# Antibody Fv design against Eubacteriales glucose-6-phosphate isomerase

Target, glucose-6-phosphate isomerase from Eubacteriales, possibly a single domain (residues unprefixed): MRIVFDDIKESLAPNFKGGEKSFASRAYSDGKNKMMKGRLVPGASIGLHRHEGNCEMIYVLEGSGKMLYDGGEERLSAGDFHYCPEGHEHSFINDGDRDLVFIAVVPAQ

Starting Fv (heavy chain H: and light chain L:, each numbered sequentially): VH: EVQLLESGGGLVQPGGSLRLSCAASGLTFSNYAMTWVRQAPGKGLEWVSGINSNGDKTYYADSVKGRFTISRDNSKNTLYLQMNSLRAEDTAVYYCAKNRRGGLFLDYWGQGTLVTVSS VL: DIQMTQSPSSLSASVGDRVTITCRSSQGIKSLLAWYQQKPEKAPQSLIYAASRLGSGVPSRFSGSGSGTDFTLTISNLQPEDFATYYCQQQFSLPSTFGGGTKVEIK

A model of the two together, with the target as the first chain:
């Protein structure tokens, strides 16, 4: 099955998971998996949240950001992959001056 | 019951070294990031160092960077703090604390071990 | 580094009072703030995480609120065991930092 994110209307979620500004996404869900192309403008964030019954995998396409995860923080840049296992929490923050663009997959666990 | 038991504190001269240990029980230790927090006598709390659940990422306060090394042995359920080049201002009670599972916030603390750096 | 300023530094109150402690960060920390209680010669105990979420076993008379830079810990119906020092801590940026503490004393 081919998914063309450019054919999916971008949705804006203000203060997503208690974050700043809006999380913009183009998403496809089949009830087991959520697949999306996500975008955070400078200063936007996805708030700290825990994955229950699912996990999350993120591949950064453009820009960079700070990921709060597992007792610390890590910088993610284009080409980097982040895995948040089930039962873990994370927050993704665009602390830079360019859009942070990424692919995210949220499979059921 | 989760228990965190610090040991290895004591009296040491300036420039000396100590290794603190924190023995953990009642949990799957490898699921949790761990943190050291200290408190000088009569003073507030100061974050010292953190380590992620598998031990491959470590973080330090500027005041201890280059002198202290955090480590863990998940097969022994033990967290360590190697303290080198000790100074009078390192005198404090040192607490071991457990992060919430896969998280940033602390939920359990040990009782602390006293480190005194004095001539 | 993010500075955390608590106020007041101390307060006196009676059993049954409602007390409010504030914590202000030098820059935005979202909701990534925790509150701790420490009794004399004891280890700190976790009360609140993520600004408003109660820790396990924490009495419901404790509540936390705020986001961004301004945060509040409220103790309703103050009990004898609540006379302690309270600390806030930010977890938004490393190094993590604590407030200077607020001592709650019996009047």
């Amino acid at each position: 099955m081919r998914i063309v994110f450019d054919d999916i209307k971008e949705s804006l979620a203000p203060n997503f998971k208690g974050g700043e500004k809006s999380f913009a996404s183009r998403a496809y869900s089949d009830g087991k998996n959520k697949m999306m192309k996500g975008r955070l403008v400078p200063g936007a964030s996805i708030g700290l949240h825990r994955h229950e019954g699912n996990c999350e995998m993120i591949y950064v396409l453009e820009g960079s950001g700070k990921m709060l995860y597992d007792g610390g923080e890590e910088r993610l840049s284009a080409g980097d992959f982040h895995y948040c296992p089930e039962g873990h929490e994370h927050s993704f923050i665009n602390d830079g001056d360019r859009d942070l663009v990424f692919i995210a997959v949220v499979p059921a666990q | 019951e989760v228990q965190l038991l610090e040991s290895g504190g004591g009296l040491v001269q300036p420039g000396g070294s100590l290794r603190l240990s924190c023995a953990a029980s009642g949990l799957t230790f490898s699921n949790y990031a761990m943190t050291w927090v200290r408190q000088a006598p009569g003073k507030g709390l100061e974050w010292v160092s953190g380590i992620n659940s598998n031990g491959d990422k470590t973080y330090y306060a500027d005041s201890v960077k280059g002198r202290f090394t955090i480590s863990r042995d998940n097969s022994k359920n033990t967290l360590y703090l190697q303290m080198n080049s000790l100074r009078a201002e390192d005198t404090a009670v040192y607490y071991c604390a457990k992060n919430r599972r896969g998280g940033l916030f602390l939920d359990y603390w040990g009782q602390g071990t006293l480190v005194t750096v004095s001539s | 580094d993010i500075q955390m300023t608590q106020s007041p530094s101390s307060l006196s109150a009676s059993v049954g009072d409602r007390v409010t402690i504030t914590c202000r960060s030098s820059q935005g920390i979202k909701s990534l703030l925790a509150w701790y209680q420490q009794k004399p010669e004891k280890a700190p105990q976790s009360l609140i995480y993520a600004a408003s979420r109660l820790g396990s076993g924490v009495p419901s008379r404790f509540s936390g609120s705020g986001s961004g830079t301004d945060f509040t810990l409220t103790i309703s119906n103050l009990q004898p065991e609540d006379f302690a020092t309270y600390y806030c801590q930010q977890q938004f940026s490393l190094p993590s930092t604590f407030g200077g503490g607020t001592k709650v004393e019996i009047k």

All structures here were predicted, and the binding outcomes were computed from them rather than measured.

## Round 1: H:R100K

H:R100K was predicted to weaken binding. In CDR-H3, H:Arg100 sat near the target's like-charged Arg50. Lysine kept that unfavorable pairing and added contact with Glu89, while neighboring H:Arg101 and H:Gly102 switched hydrogen-bond partners. The shorter side chain may have supported the loop less well.

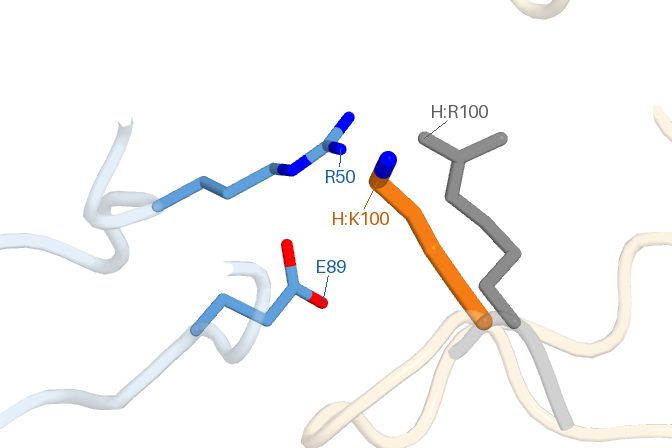
H:R100K with Arg50 and Glu89, showing the old side chain in gray, the new in orange and target residues in blue. Only one of the repeated predictions is pictured each time, with dashes for its possible hydrogen bonds; the text follows the consensus of the predictions, so the two can differ.

## Round 2: H:R101V

H:R101V was predicted to be neutral. Valine preserved the backbone hydrogen bond from this CDR-H3 position to Arg50 and leaned against His88, while H:Ala33 moved against Asp70. The arginine side chain seemed dispensable, but the change was not kept.

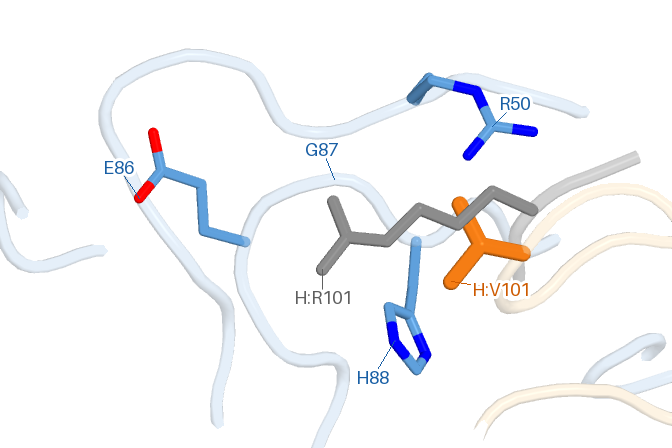
H:R101V with Arg50, Glu86, Gly87 and His88.

## Round 3: H:F105Y

H:F105Y gave a far poorer predicted binder. H:Phe105, in CDR-H3, had rested against Leu48, and the variant could not be placed reliably on the target. The added hydroxyl may have been too bulky or polar for this hydrophobic contact.

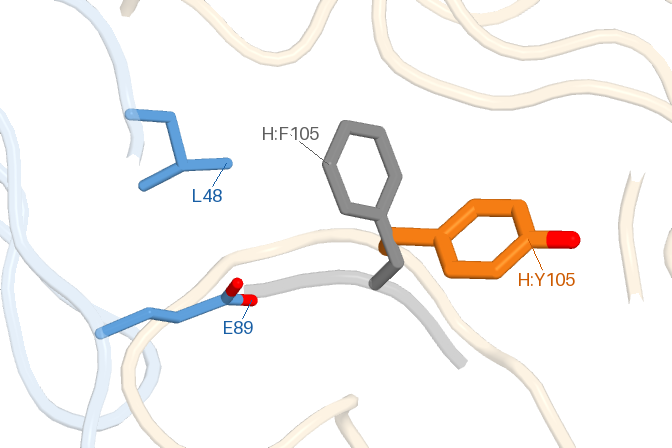
H:F105Y with Leu48 and Glu89.

## Round 4: H:R100L

H:R100L was predicted to weaken binding greatly. Leucine removed the like charge beside Arg50, yet no dependable complex emerged. Together with round 1, this suggested that arginine's charge and shape, perhaps suited to nearby Glu89, outweighed any repulsion.

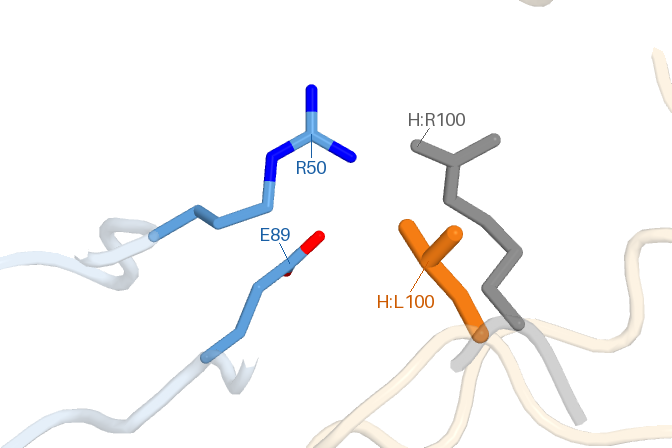
H:R100L with Arg50 and Glu89.

## Round 5: H:R101P

H:R101P was predicted to leave binding about the same and was not adopted. Proline gave up the Arg50 hydrogen bond, contacted His88 and took over the Glu89 backbone pairing from H:Gly102, which turned to Asp70. These exchanges apparently balanced out.

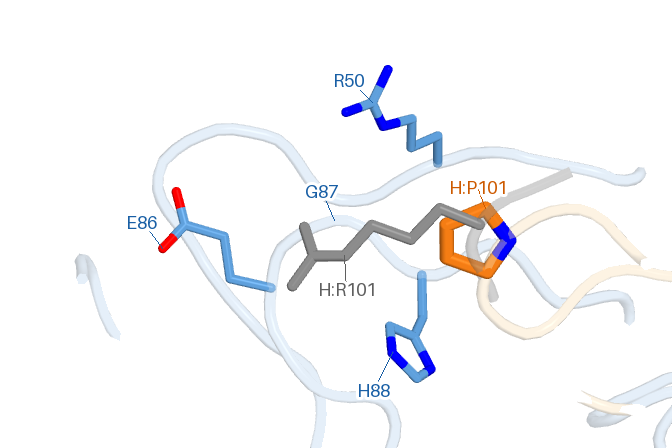
H:R101P with Arg50, Glu86, Gly87 and His88.

## Round 6: H:L104F/L:L94K

H:L104F/L:L94K was predicted to be deleterious. In CDR-H3, H:Leu104 had nestled among Leu48, Leu68 and Gly71. Phenylalanine also reached Tyr69 and Gly72 but lost the backbone hydrogen bond to Glu89. In CDR-L3, L:Lys94 kept leucine's backbone hydrogen bond to Glu73 without its close packing, and formed no salt bridge. Either change could have been responsible.

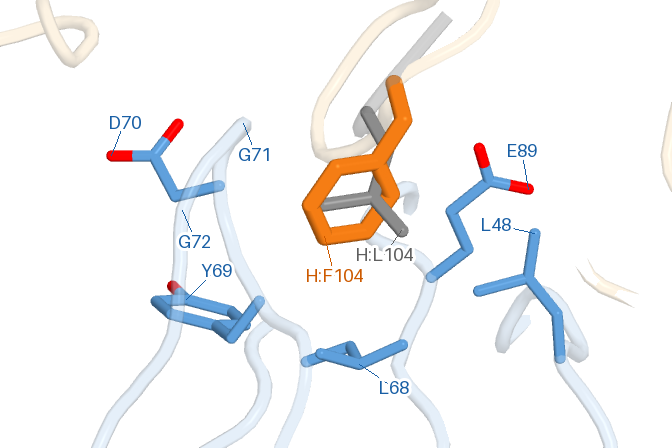
H:L104F with Leu48, Leu68, Tyr69 through Gly72, and Glu89.

## Round 7: H:R100K/L:K30P

H:R100K/L:K30P was a much poorer predicted binder, with no trustworthy binding position. H:R100K had already been unfavorable alone. Proline may have added to the loss by removing the contact of L:Lys30 with Glu20 or by constraining CDR-L1.

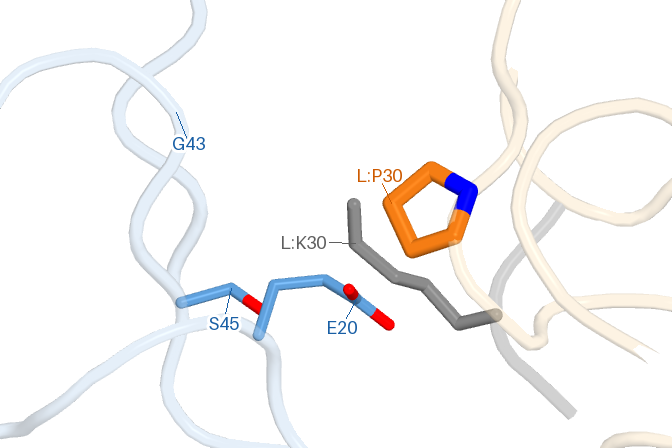
L:K30P with Glu20, Gly43 and Ser45.

## Round 8: H:R100D/L:L94R

H:R100D/L:L94R was predicted to be strongly deleterious. On paper, aspartate complemented Arg50 and arginine complemented Glu73, but the complex could not be modelled with confidence. H:Asp100 may have repelled Glu89, although the two changes were not separated.

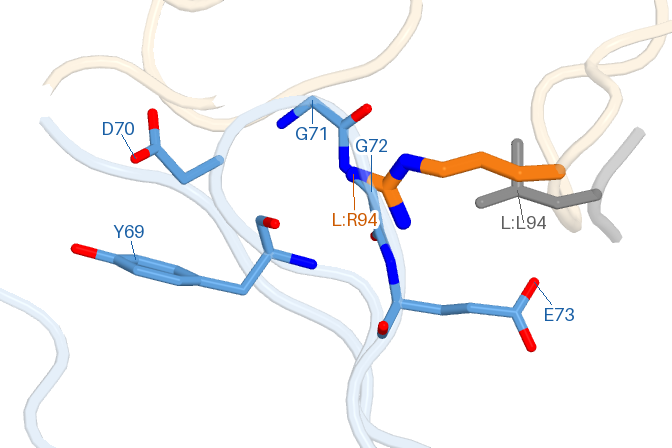
L:L94R, laid onto the earlier design's pose, with Tyr69 through Glu73.

## Round 9: H:A33P/L:L32I

H:A33P/L:L32I was predicted to strengthen binding. In CDR-H1, H:Ala33 had only grazed Asp70 and Gly71, whereas proline sat snugly against both. In CDR-L1, L:Ile32 retained leucine's contact with Leu48 and added Leu68. Closer nonpolar packing at either site could have explained the gain, and both changes entered the working design.

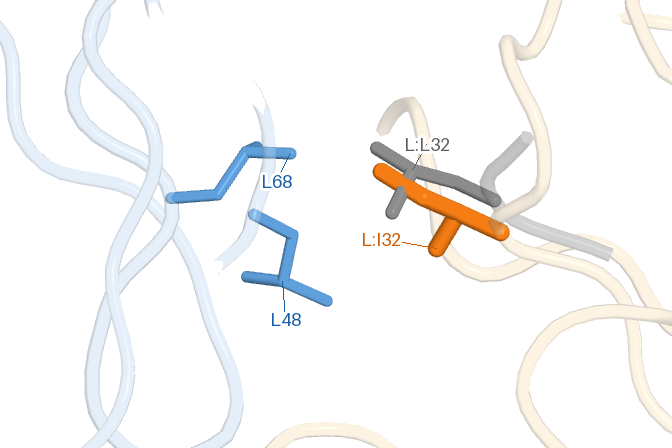
L:L32I with Leu48 and Leu68.

## Round 10: H:N99E/L:F92L

H:N99E/L:F92L was predicted to weaken binding sharply, leaving the Fv's placement uncertain. H:Asn99 of CDR-H3 had brushed Gly71, and L:Phe92 of CDR-L3 had lain against Ile93 with its backbone hydrogen-bonded to Lys66. Either a new negative charge near the acidic Asp70 loop or loss of the aromatic ring could have been the cause.

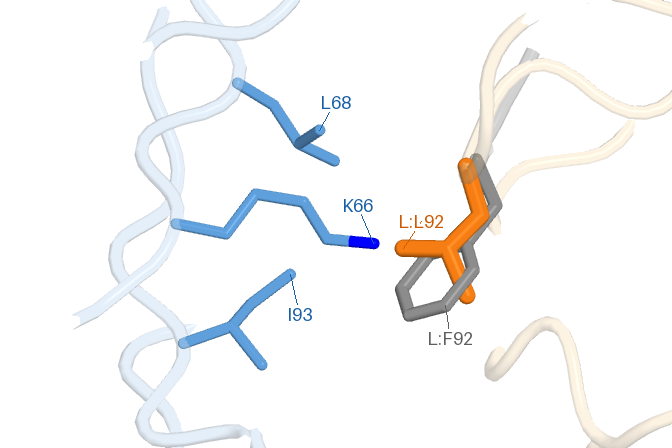
L:F92L with Lys66, Leu68 and Ile93.

## Round 11: H:L104G

H:L104G produced a far poorer predicted binder with no reliable docking. Glycine removed the side chain lying among Leu48, Leu68, Gly71 and Gly72 and would have loosened the loop. This suggested that H:Leu104 was a hydrophobic anchor.

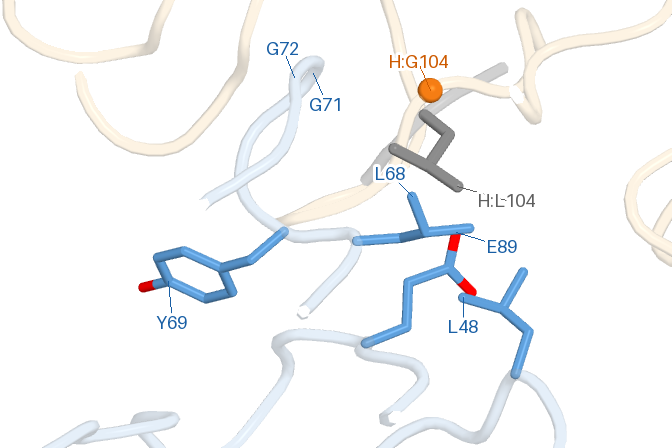
H:L104G with Leu48, Leu68, Tyr69, Gly71, Gly72 and Glu89.

## Round 12: L:K30H

L:K30H was predicted to be beneficial and joined the working design. Lysine had contacted only Glu20. Histidine kept that contact, reached Ile93 and hydrogen-bonded to Ser45, so a polar ring appeared to suit this mixed surface.

Elsewhere, H:Arg100 gained a salt bridge with Glu89, and L:Arg53 a hydrogen bond to the Leu48 backbone. These may have helped offset the loss of the H:Leu104 bond to Glu89 and the L:Ile32 contact with Leu48.

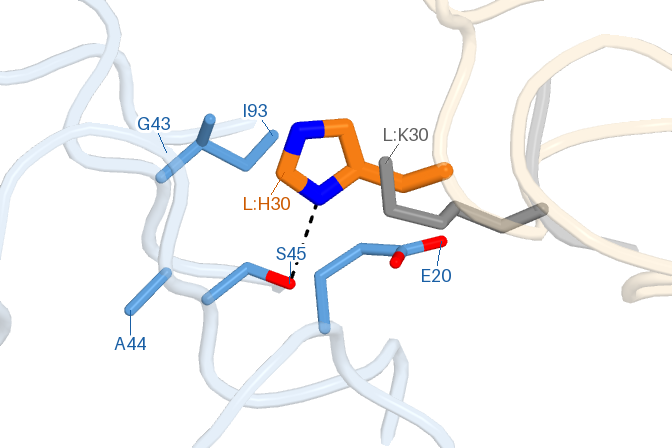
L:K30H with Glu20, Gly43, Ala44, Ser45 and Ile93.

## Round 13: H:N52R/L:S93K

H:N52R/L:S93K was predicted to be neutral and was set aside. In CDR-H2, H:Arg52 kept asparagine's contact with Asp70, added Tyr69 and formed a salt bridge with Glu74. L:Lys93, like serine, only skimmed Lys66 and Glu73. H:Leu104 regained its Glu89 hydrogen bond but left Gly72, and H:Arg100 lost its salt bridge, so the gains may have been cancelled.

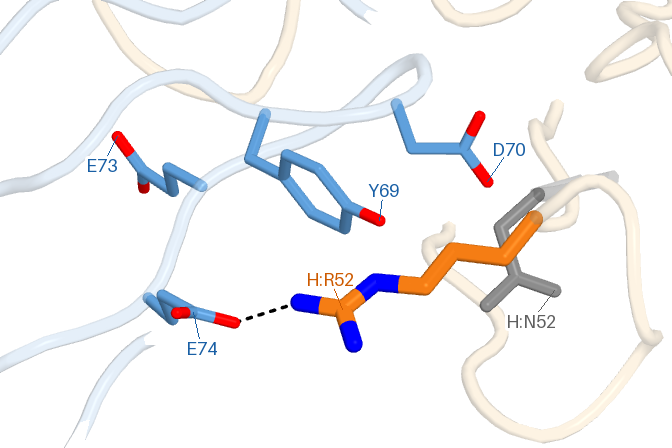
H:N52R with Tyr69, Asp70, Glu73 and Glu74.

## Round 14: L:S93K

L:S93K alone was predicted to make little difference to binding and was not kept. This CDR-L3 side chain again made only glancing contact with Lys66 and Glu73. L:Leu94 recovered a backbone hydrogen bond to Glu73 that had lapsed in the working design, without evident benefit.

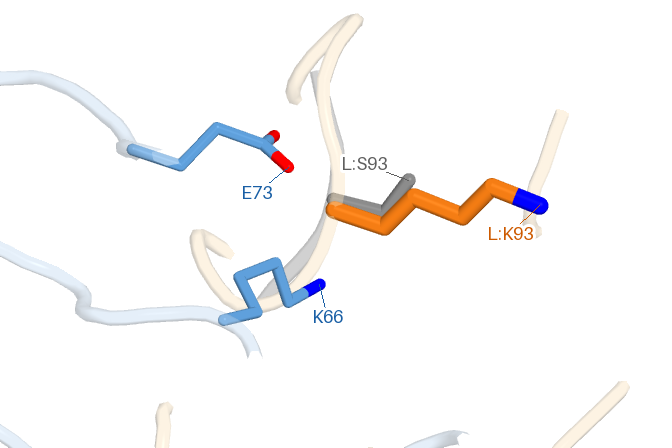
L:S93K with Lys66 and Glu73.

## Round 15: L:Q91N

L:Q91N was predicted to weaken binding. Both amides at this CDR-L3 position lay just at the edge of Leu68, so the effect was probably indirect. CDR-H3 rearranged around His88 and Glu89, H:Leu104 lost contact with Leu48, and L:His30 lost Ile93. The longer glutamine may have helped hold the loops in place.

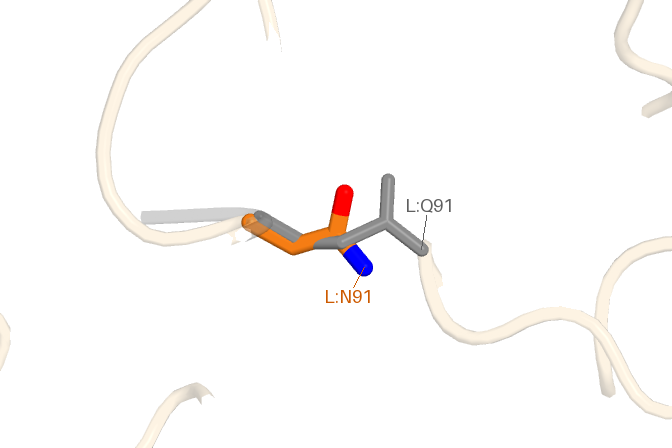
L:Q91N, with no target residue close enough to be drawn.

## Round 16: L:L94M

L:L94M gave a better predicted binder and was carried into the working design. Leucine's packing against Glu73 gave way to a backbone hydrogen bond, and H:Tyr59 gained a hydrogen bond to the Glu73 backbone. The first bond had brought no benefit in round 14, so flexible methionine may have helped mainly by letting H:Tyr59 settle.

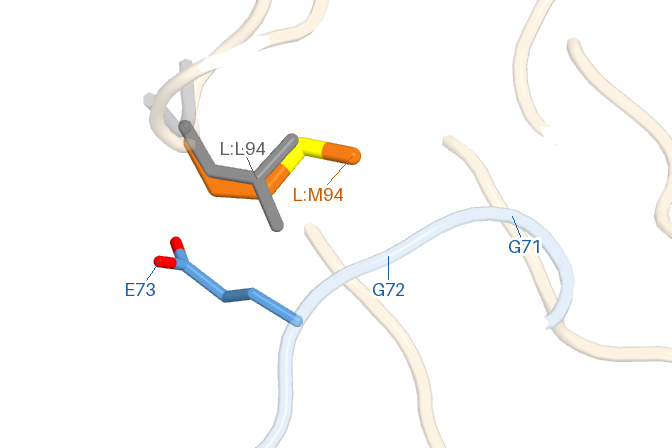
L:L94M with Gly71, Gly72 and Glu73.

## Round 17: H:L104Q/L:H30F

H:L104Q/L:H30F was predicted to be deleterious. H:Gln104 hydrogen-bonded to Glu89 and along the backbone from Tyr69 to Gly72, but lost leucine's contact with Leu48. L:Phe30 spread over Glu20, Gly43, Ser45 and Ile93 but could not make histidine's hydrogen bond to Ser45. Either loss, or the cost of burying a polar amide, might have outweighed the new contacts.

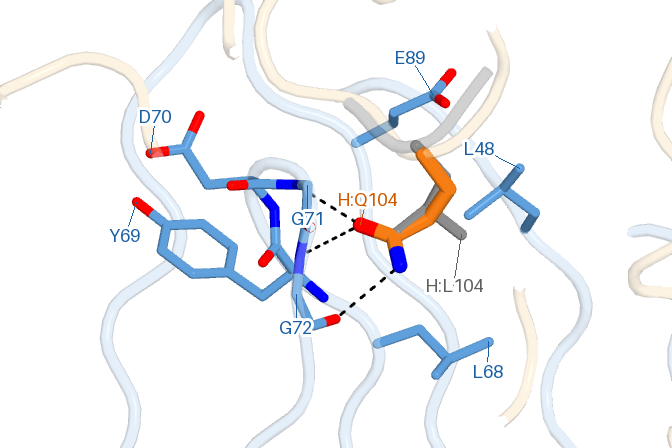
H:L104Q with Leu48, Leu68, Tyr69 through Gly72, and Glu89.

## Final design

The best design came from round 16 and carried H:A33P/L:K30H/L:L32I/L:L94M. It was a far better predicted binder than the starting Fv, and its interface was modelled with confidence.

Final sequences: VH: EVQLLESGGGLVQPGGSLRLSCAASGLTFSNYPMTWVRQAPGKGLEWVSGINSNGDKTYYADSVKGRFTISRDNSKNTLYLQMNSLRAEDTAVYYCAKNRRGGLFLDYWGQGTLVTVSS VL: DIQMTQSPSSLSASVGDRVTITCRSSQGIHSILAWYQQKPEKAPQSLIYAASRLGSGVPSRFSGSGSGTDFTLTISNLQPEDFATYYCQQQFSMPSTFGGGTKVEIK

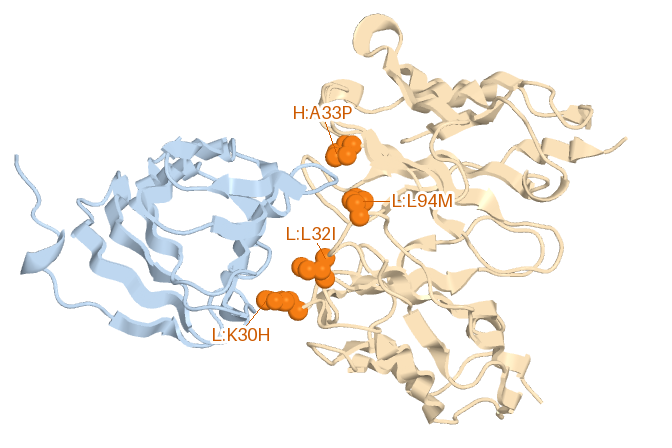
The final complex, with the target in pale blue, the binder in pale orange and side chains that differ from the start as orange spheres.

## What the target wants from a binder

The predictions favored hydrophobic cover for Leu48 and Leu68, centered on H:Leu104 and H:Phe105 and flanked by L:Ile32. Along the Asp70 to Glu73 stretch, they favored close packing and hydrogen bonds, many involving backbone, from H:Pro33, H:Ser53, H:Tyr59, H:Gly103 and L:Met94. H:Pro33 and L:Ile32 were only tested together.

Arginine was preferred at H:100, where it could pair with Glu89 despite nearby Arg50. A ring able to hydrogen-bond with Ser45 suited L:30, while L:Phe92 covered Lys66 and Ile93. H:101 and L:93 tolerated the substitutions tried.

The predictions argued against replacing H:Arg100, removing the H:104 side chain, adding a hydroxyl at H:105 or shortening L:Gln91. Pairs that put an aromatic or polar residue at H:104, or a positive charge at L:94, also fared worse. Charge matching and extra contacts alone were poor guides to predicted binding.